# A nanobody at the methionine patch of IQGAP1

A methionine near the end of a helix sits in the middle of this site on IQGAP1, the Ras GTPase-activating-like protein. Its flexible, greasy side chain lies close to a loop that offers a glutamate and exposed backbone. The structures described here were computed, not measured, as was every verdict on whether a mutation helped, hurt or made no difference to binding.

Target sequence: MCCLFELLGLAAVTRINAAIRMGNSEKTMAEMMNPEAQLPEVYAFAADLYQKELATLQQQSHDGNLTHLELSVAVEMFSSVALINRALDSGDVSTVWKQ

Starting nanobody: QVQLQESGGGLVQAGGSLRLSCAASERLSSLGSVGWFRQGPGKEREFAAAIFWELGLTYYADSVKGRFTISRDNDKNTVYLQMNSLKPDDTAVYYCAARDRDSVGTAFREEYIDYWGQGTQVTVSS

Co-folded model of the target and the binder:
């Protein structure tokens, strides 16, 4: 059970890294939304933010690939930024607190 | 608030087909995602399939890819799970699940599901 779960997650991580390299924010979003990827919350309105920032992190990585842990931490951080930016643009901070 | 009603479960022979329906009490456009989880005997409930309102994106568990197809009929406020080439391992209670569109995220996992159906039994005999 645990070994099968690990293998499924690895395939999803491979597809996410490939999408980031292609530079297509919609494809990257779709791969991150896949439930098999087991990532923290991802917000569709921030697709360009994820693509830009994840591509930067990928370029800085040792072998050009982000691990599942690195993706999870980064997504959680960028998702928080996305919510804050949305709240600042609208003047409505209630969404940030509902998490 | 939103109610989900499953139908279409039953007994079917291995290799057969079955279509599950999930009728929502509100328009599907008010839901960010709708999908199916299943729980087999002695197993944890697991993701099976989901359809997202945005772009109509669909996702499937690896165990059902190529055999199951999720779809929606917006006029009937209903999501379908077409299950083909059924195997005994597909025996489970199938639960319709949905996330509110006003929920902030897209993760389709048990801890983020806003609305659950009561479940419908699917039994695949050998």
């Amino acid at each position: 059970m645990c070994c099968l779960f690990e293998l499924l997650g690895l395939a999803a991580v491979t597809r996410i890294n490939a999408a980031i390299r292609m530079g297509n924010s919609e494809k990257t979003m779709a791969e991150m939304m896949n439930p098999e990827a087991q990532l923290p919350e991802v917000y569709a309105f921030a697709a360009d933010l994820y693509q830009k920032e994840l591509a930067t992190l990928q370029q800085q990585s040792h072998d050009g690939n982000l691990t599942h842990l690195e993706l999870s931490v980064a997504v959680e951080m960028f998702s928080s930024v996305a919510l804050i930016n949305r709240a600042l643009d609208s003047g409505d901070v209630s969404t940030v607190w509902k998490q | 608030q939103v109610q989900l009603q499953e139908s279409g479960g039953g007994l079917v022979q291995a290799g057969g087909s079955l279509r599950l329906s999930c009728a929502a009490s509100e328009r599907l456009s008010s839901l960010g995602s709708v999908g199916w989880f299943r729980q087999g005997p002695g197993k944890e409930r697991e993701f099976a399939a989901a359809i997202f309102w945005e772009l109509g994106l669909t996702y499937y568990a690896d165990s059902v890819k190529g055999r199951f197809t999720i779809s929606r009929d917006n006029d009937k406020n209903t999501v379908y799970l077409q299950m083909n080439s059924l195997k005994p391992d597909d025996t489970a209670v199938y639960y319709c699940a949905a996330r509110d569109r006003d929920s902030v995220g897209t993760a389709f996992r048990e801890e983020y599901i806003d609305y659950w159906g009561q479940g419908t039994q699917v039994t695949v005999s050998s």

Residues are numbered sequentially along each chain, not by an antibody scheme. In the starting model, the nanobody's CDR2 loop rested against that methionine, target M33, while its CDR3 loop ran along target L39 to Y43. Each step mutated the best design so far.

## Around target M33 and E41

Step 1, L57E/Y59N in CDR2, was predicted to weaken binding. L57 had rested on target M33, while Y59 had covered target A30 and M33 to P35 and hydrogen-bonded to the A30 backbone. The variant had no reliable pose, perhaps because polar replacements covered this patch poorly.

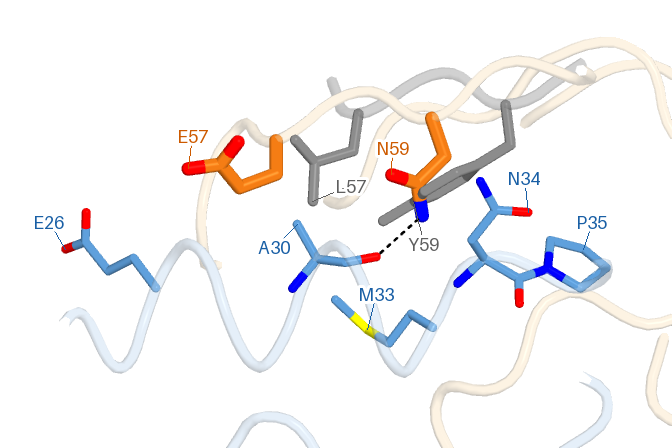
L57E/Y59N near target A30, M33 and P35, with old side chains in gray, new ones in orange and target residues in blue. These views use one predicted model apiece and draw its polar contacts as dashes; the text goes by what most predictions agree on, which may be fewer bonds.

In step 2, A107R in CDR3 was expected to hurt. A107 had lain against target E41 and hydrogen-bonded to it through its own backbone. Arginine might seem a natural partner for glutamate, but no convincing complex emerged, suggesting little room for a long side chain.

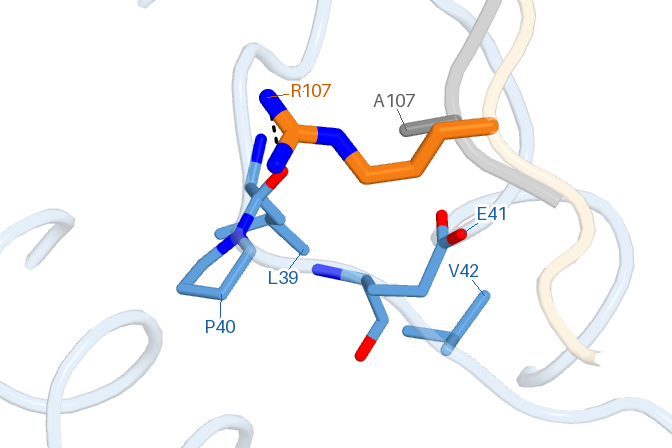
A107R beside target L39 to V42.

Step 3 combined L57Y/V104I/T106N/R109D and was predicted to diminish binding. Besides L57, it replaced V104, which touched target Y43; T106, which bridged target M33 and V42; and R109, which hydrogen-bonded to the target L39 backbone. Aspartate cannot donate that bond, but with the pose uncertain, no single mutation could be blamed.

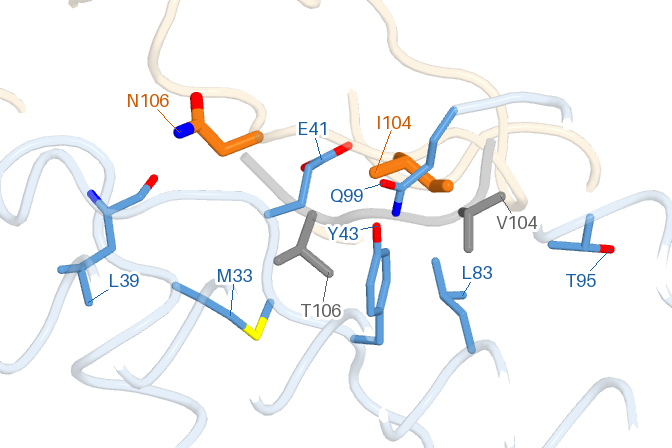
V104I and T106N, overlaid on the earlier pose, near target M33, E41 and Y43.

Weaker binding was also predicted for step 4, T106V/A107Y. Valine lacks the hydroxyl that T106 had offered to the target V42 backbone, and tyrosine added a large ring where A107 had met target E41. The resulting placement was too uncertain to separate the two effects.

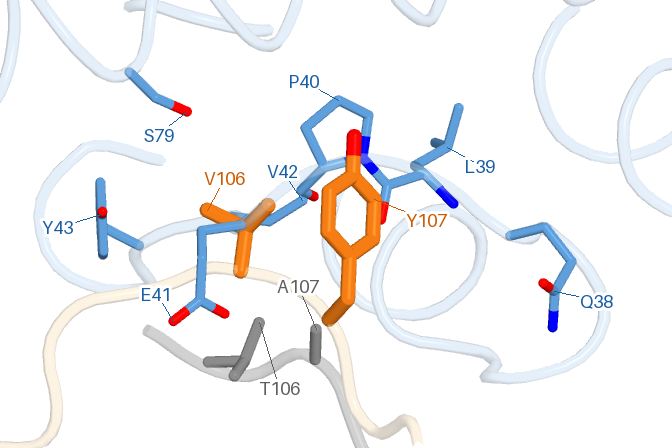
T106V/A107Y, overlaid on the earlier pose, along target L39 to Y43.

Step 5, L57H/A107P/F108Y/Y112I, was expected to hurt. The old residues had touched target M33, E41, P35 (only faintly) and E41, respectively, and the new ones found no dependable arrangement. Proline has no backbone NH, so it may have broken the bond from position 107 to target E41.

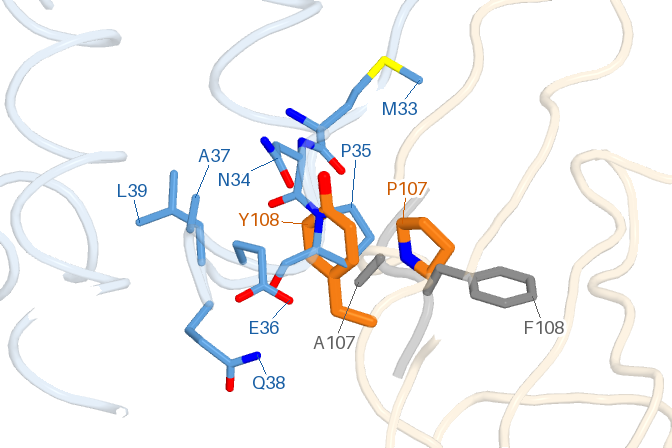
A107P and F108Y, overlaid on the earlier pose, near target M33 to L39.

G105S alone, in step 6, was predicted to weaken binding. G105 had only grazed target E41 to Y43, yet the serine variant could not be placed with confidence. Glycine may have allowed a backbone shape or close approach that serine could not.

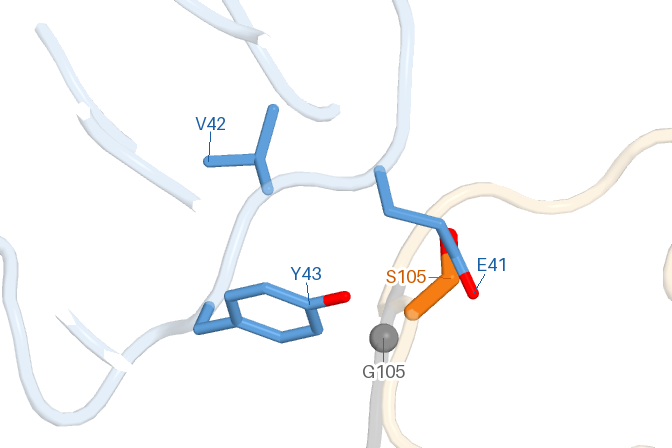
G105S, overlaid on the earlier pose, beside target E41, V42 and Y43.

Step 7 tried Y112R in CDR3, which was predicted to diminish binding. The tyrosine had leaned on target E41, and the arginine variant lacked a trustworthy pose. As at position 107, placing a positive charge near this glutamate was not enough.

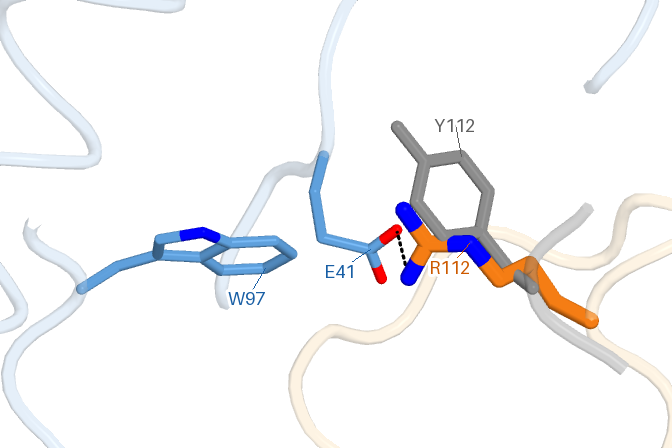
Y112R with target E41 and W97.

## The target's E26 helix and the adjoining loop

In step 8, L57Y on its own was predicted to strengthen binding, and it became the best design so far. The tyrosine kept leucine's contact with target M33, extended to A30 and hydrogen-bonded to E26. Its ring and hydroxyl apparently suited a greasy patch with an acidic edge. This also suggested that the trouble in step 3 lay among the CDR3 mutations.

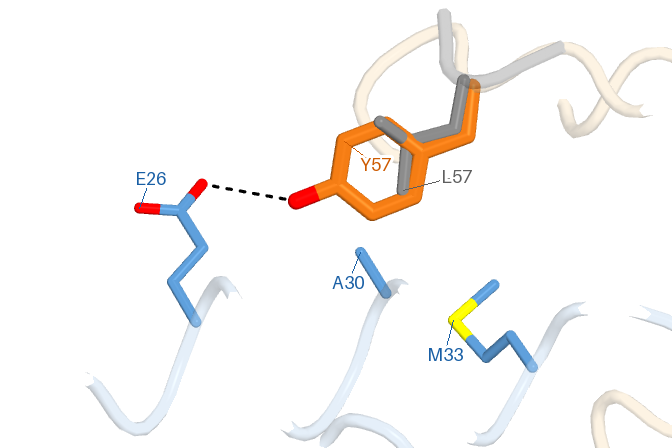
L57Y against target E26, A30 and M33.

Step 9, R99H/T106R/R109K/Y112F, was expected to hurt badly. It replaced R99, which formed a salt bridge with target E41, and altered the side chains meeting target V42, L39 and E41 along the rest of CDR3. No credible pose remained. Losing the bridge and crowding position 106 were both plausible causes.

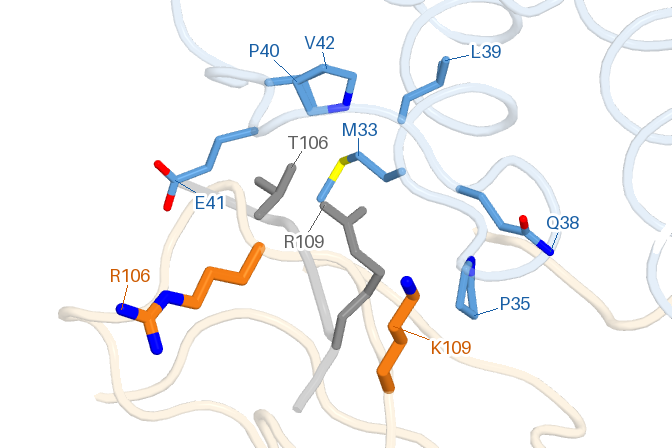
T106R and R109K near target M33 and L39 to V42.

A steep fall in binding was predicted for step 10, Y57K/Y59R/F108H/Y112E. It removed both tyrosines covering target A30 and M33, changed the ring that brushed target P35, and put an acid at the position facing target E41. Lost packing and charge repulsion may both have contributed, though the variant's contacts could not be established.

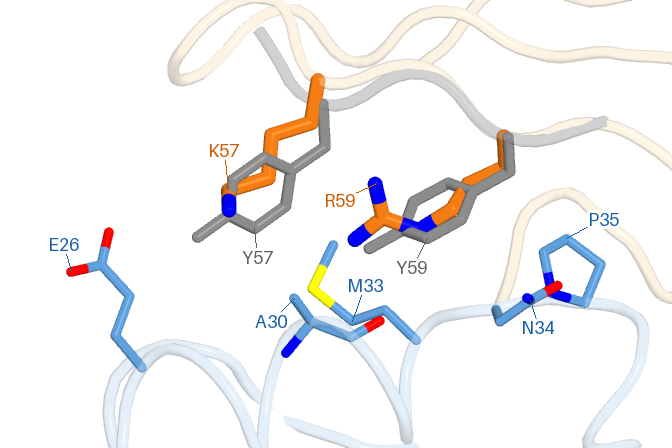
Y57K and Y59R, overlaid on the earlier pose, near target E26, A30 and M33.

Step 11, G105S/T106S, was predicted to weaken binding greatly. Serine retained a hydroxyl like the one T106 had used at target V42, but the complex was unresolved. Because G105S had already fared poorly alone, this said little about serine at 106.

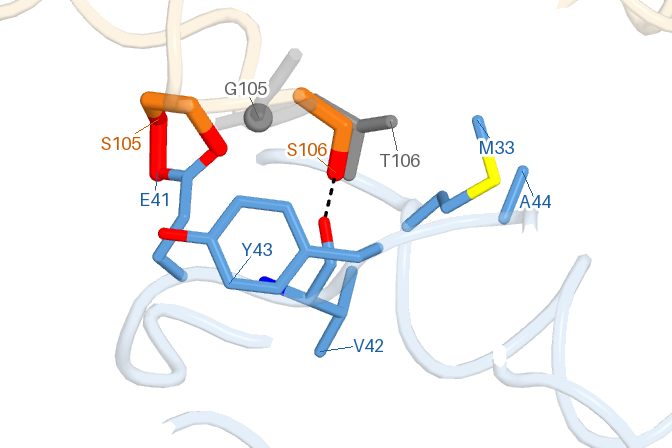
G105S/T106S beside target M33 and E41 to A44.

In step 12, Y57E was expected to hurt severely. Y57 had covered target A30 and M33 and bonded to E26, whereas the glutamate variant had no reliable placement. A negative charge near target E26 probably caused repulsion, which would also fit step 1.

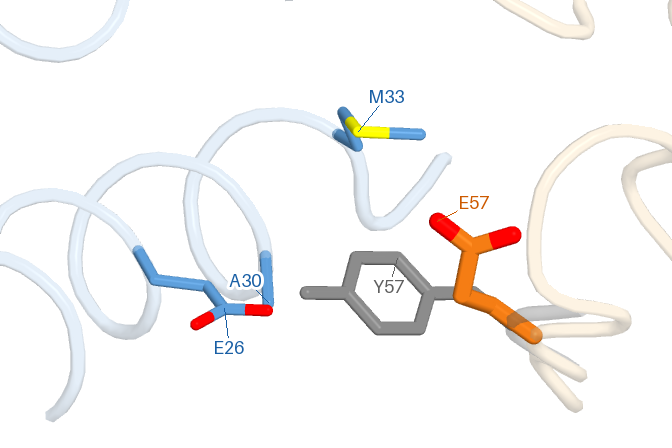
Y57E, overlaid on the earlier pose, facing target E26, A30 and M33.

## Target Y43, R86 and the neighboring surface

Step 13, W53L/V104I, was predicted to boost binding substantially, and both mutations were carried forward. Position 53 in CDR2 had no lasting target contact before or after. I104 packed against target Y43 and R86, as V104 had in the preceding design, while Y57 lost its bond to target E26. Isoleucine may have filled the space better, or L53 may have reshaped CDR2, but the contacts did not explain the gain.

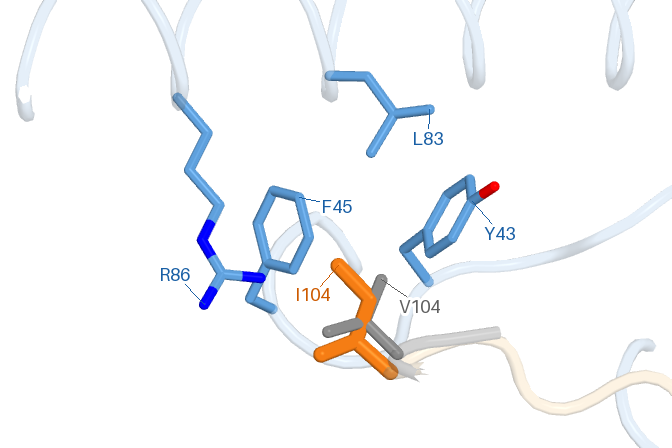
V104I among target Y43, F45, L83 and R86.

Step 14, Y57L/R101K/T106A/D114S, was predicted to strengthen binding greatly and became the best design so far. The restored leucine now touched target E26 and M29 instead of A30 and M33. A106 gave up threonine's side-chain hydrogen bond but kept the packing on target M33 and V42 and the backbone bonds to E41 and V42. Positions 101 and 114 had no persistent target contact in either form.

Nearby, nanobody F47 gained packing on target N34, F52 reached target A44, and the Y60 backbone bonded to target N34. Nanobody Y59 lost its bond to target A30 and its contact with P35. The binder seemed to have settled slightly differently, though no one mutation could be credited.

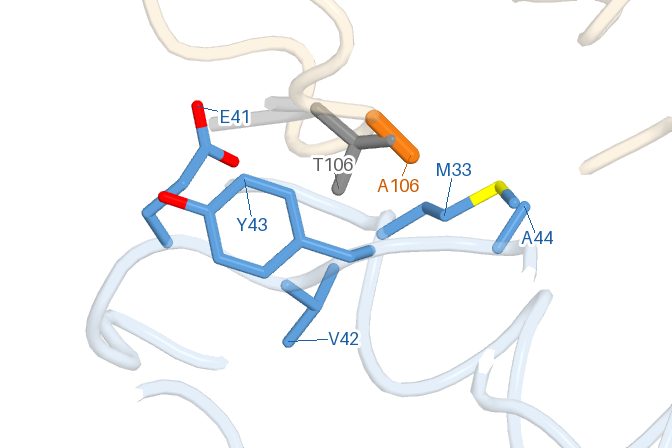
T106A beside target M33, E41 and V42.

Step 15, L55Y/A106F, was predicted to diminish binding sharply. L55 in CDR2 had only skimmed target A44, whereas A106 had nestled against target M33 and V42. No dependable pose was found. Phenylalanine was plausibly too large for that spot, although L55Y may have contributed.

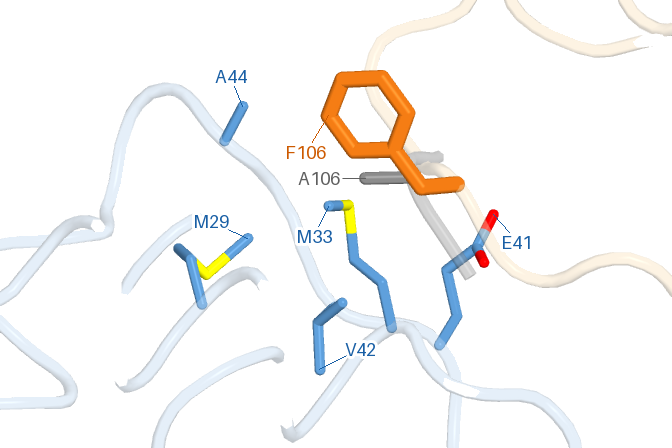
A106F near target M29, M33 and V42.

In step 16, I104M was predicted to leave binding about the same, so isoleucine stayed. Methionine packed on the same target residues, Y43 and R86, suggesting that this position accepted more than one hydrophobic shape.

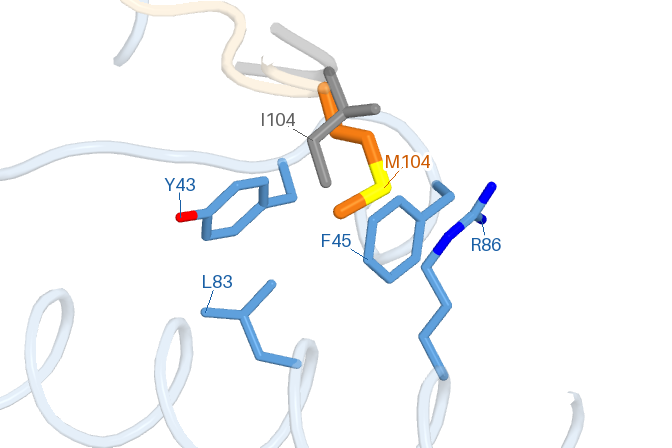
I104M among target Y43, F45, L83 and R86.

## What the site asked of a binder

The best design overall came from step 14. It differed from the start by W53L/R101K/V104I/T106A/D114S, had a confidently modelled interface and was predicted to bind far more strongly.

Final nanobody: QVQLQESGGGLVQAGGSLRLSCAASERLSSLGSVGWFRQGPGKEREFAAAIFLELGLTYYADSVKGRFTISRDNDKNTVYLQMNSLKPDDTAVYYCAARDKDSIGAAFREEYISYWGQGTQVTVSS

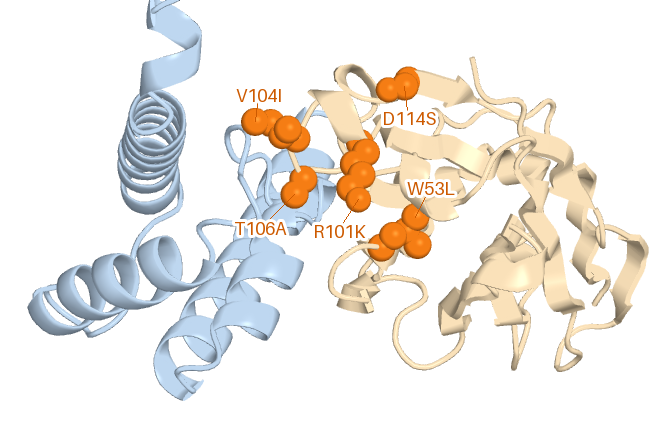
The final complex, with the target in pale blue, the binder in pale orange and side chains that differ from the start as orange spheres.

The predictions favored hydrophobic cover for the target helix around M33, supplied by nanobody F47, F52 and Y59, with leucine or tyrosine at 57 depending on the surrounding sequence. Against target Y43 and R86, isoleucine and methionine served about equally at 104.

Along target E41 and V42, they favored a compact CDR3, with glycine at 105 and alanines at 106 and 107, the latter pair binding through their backbone. Nanobody R99 and Y112 flanked target E41, and R109 held the target L39 backbone. Framework D62 and K65 ended in salt bridges with target R15 and E31, respectively, but were never varied.

The predictions argued against an acid at 57, arginine at 107 or 112, and serine at 105. Bulky residues at 106 also appeared best avoided, although they were only tried alongside other mutations.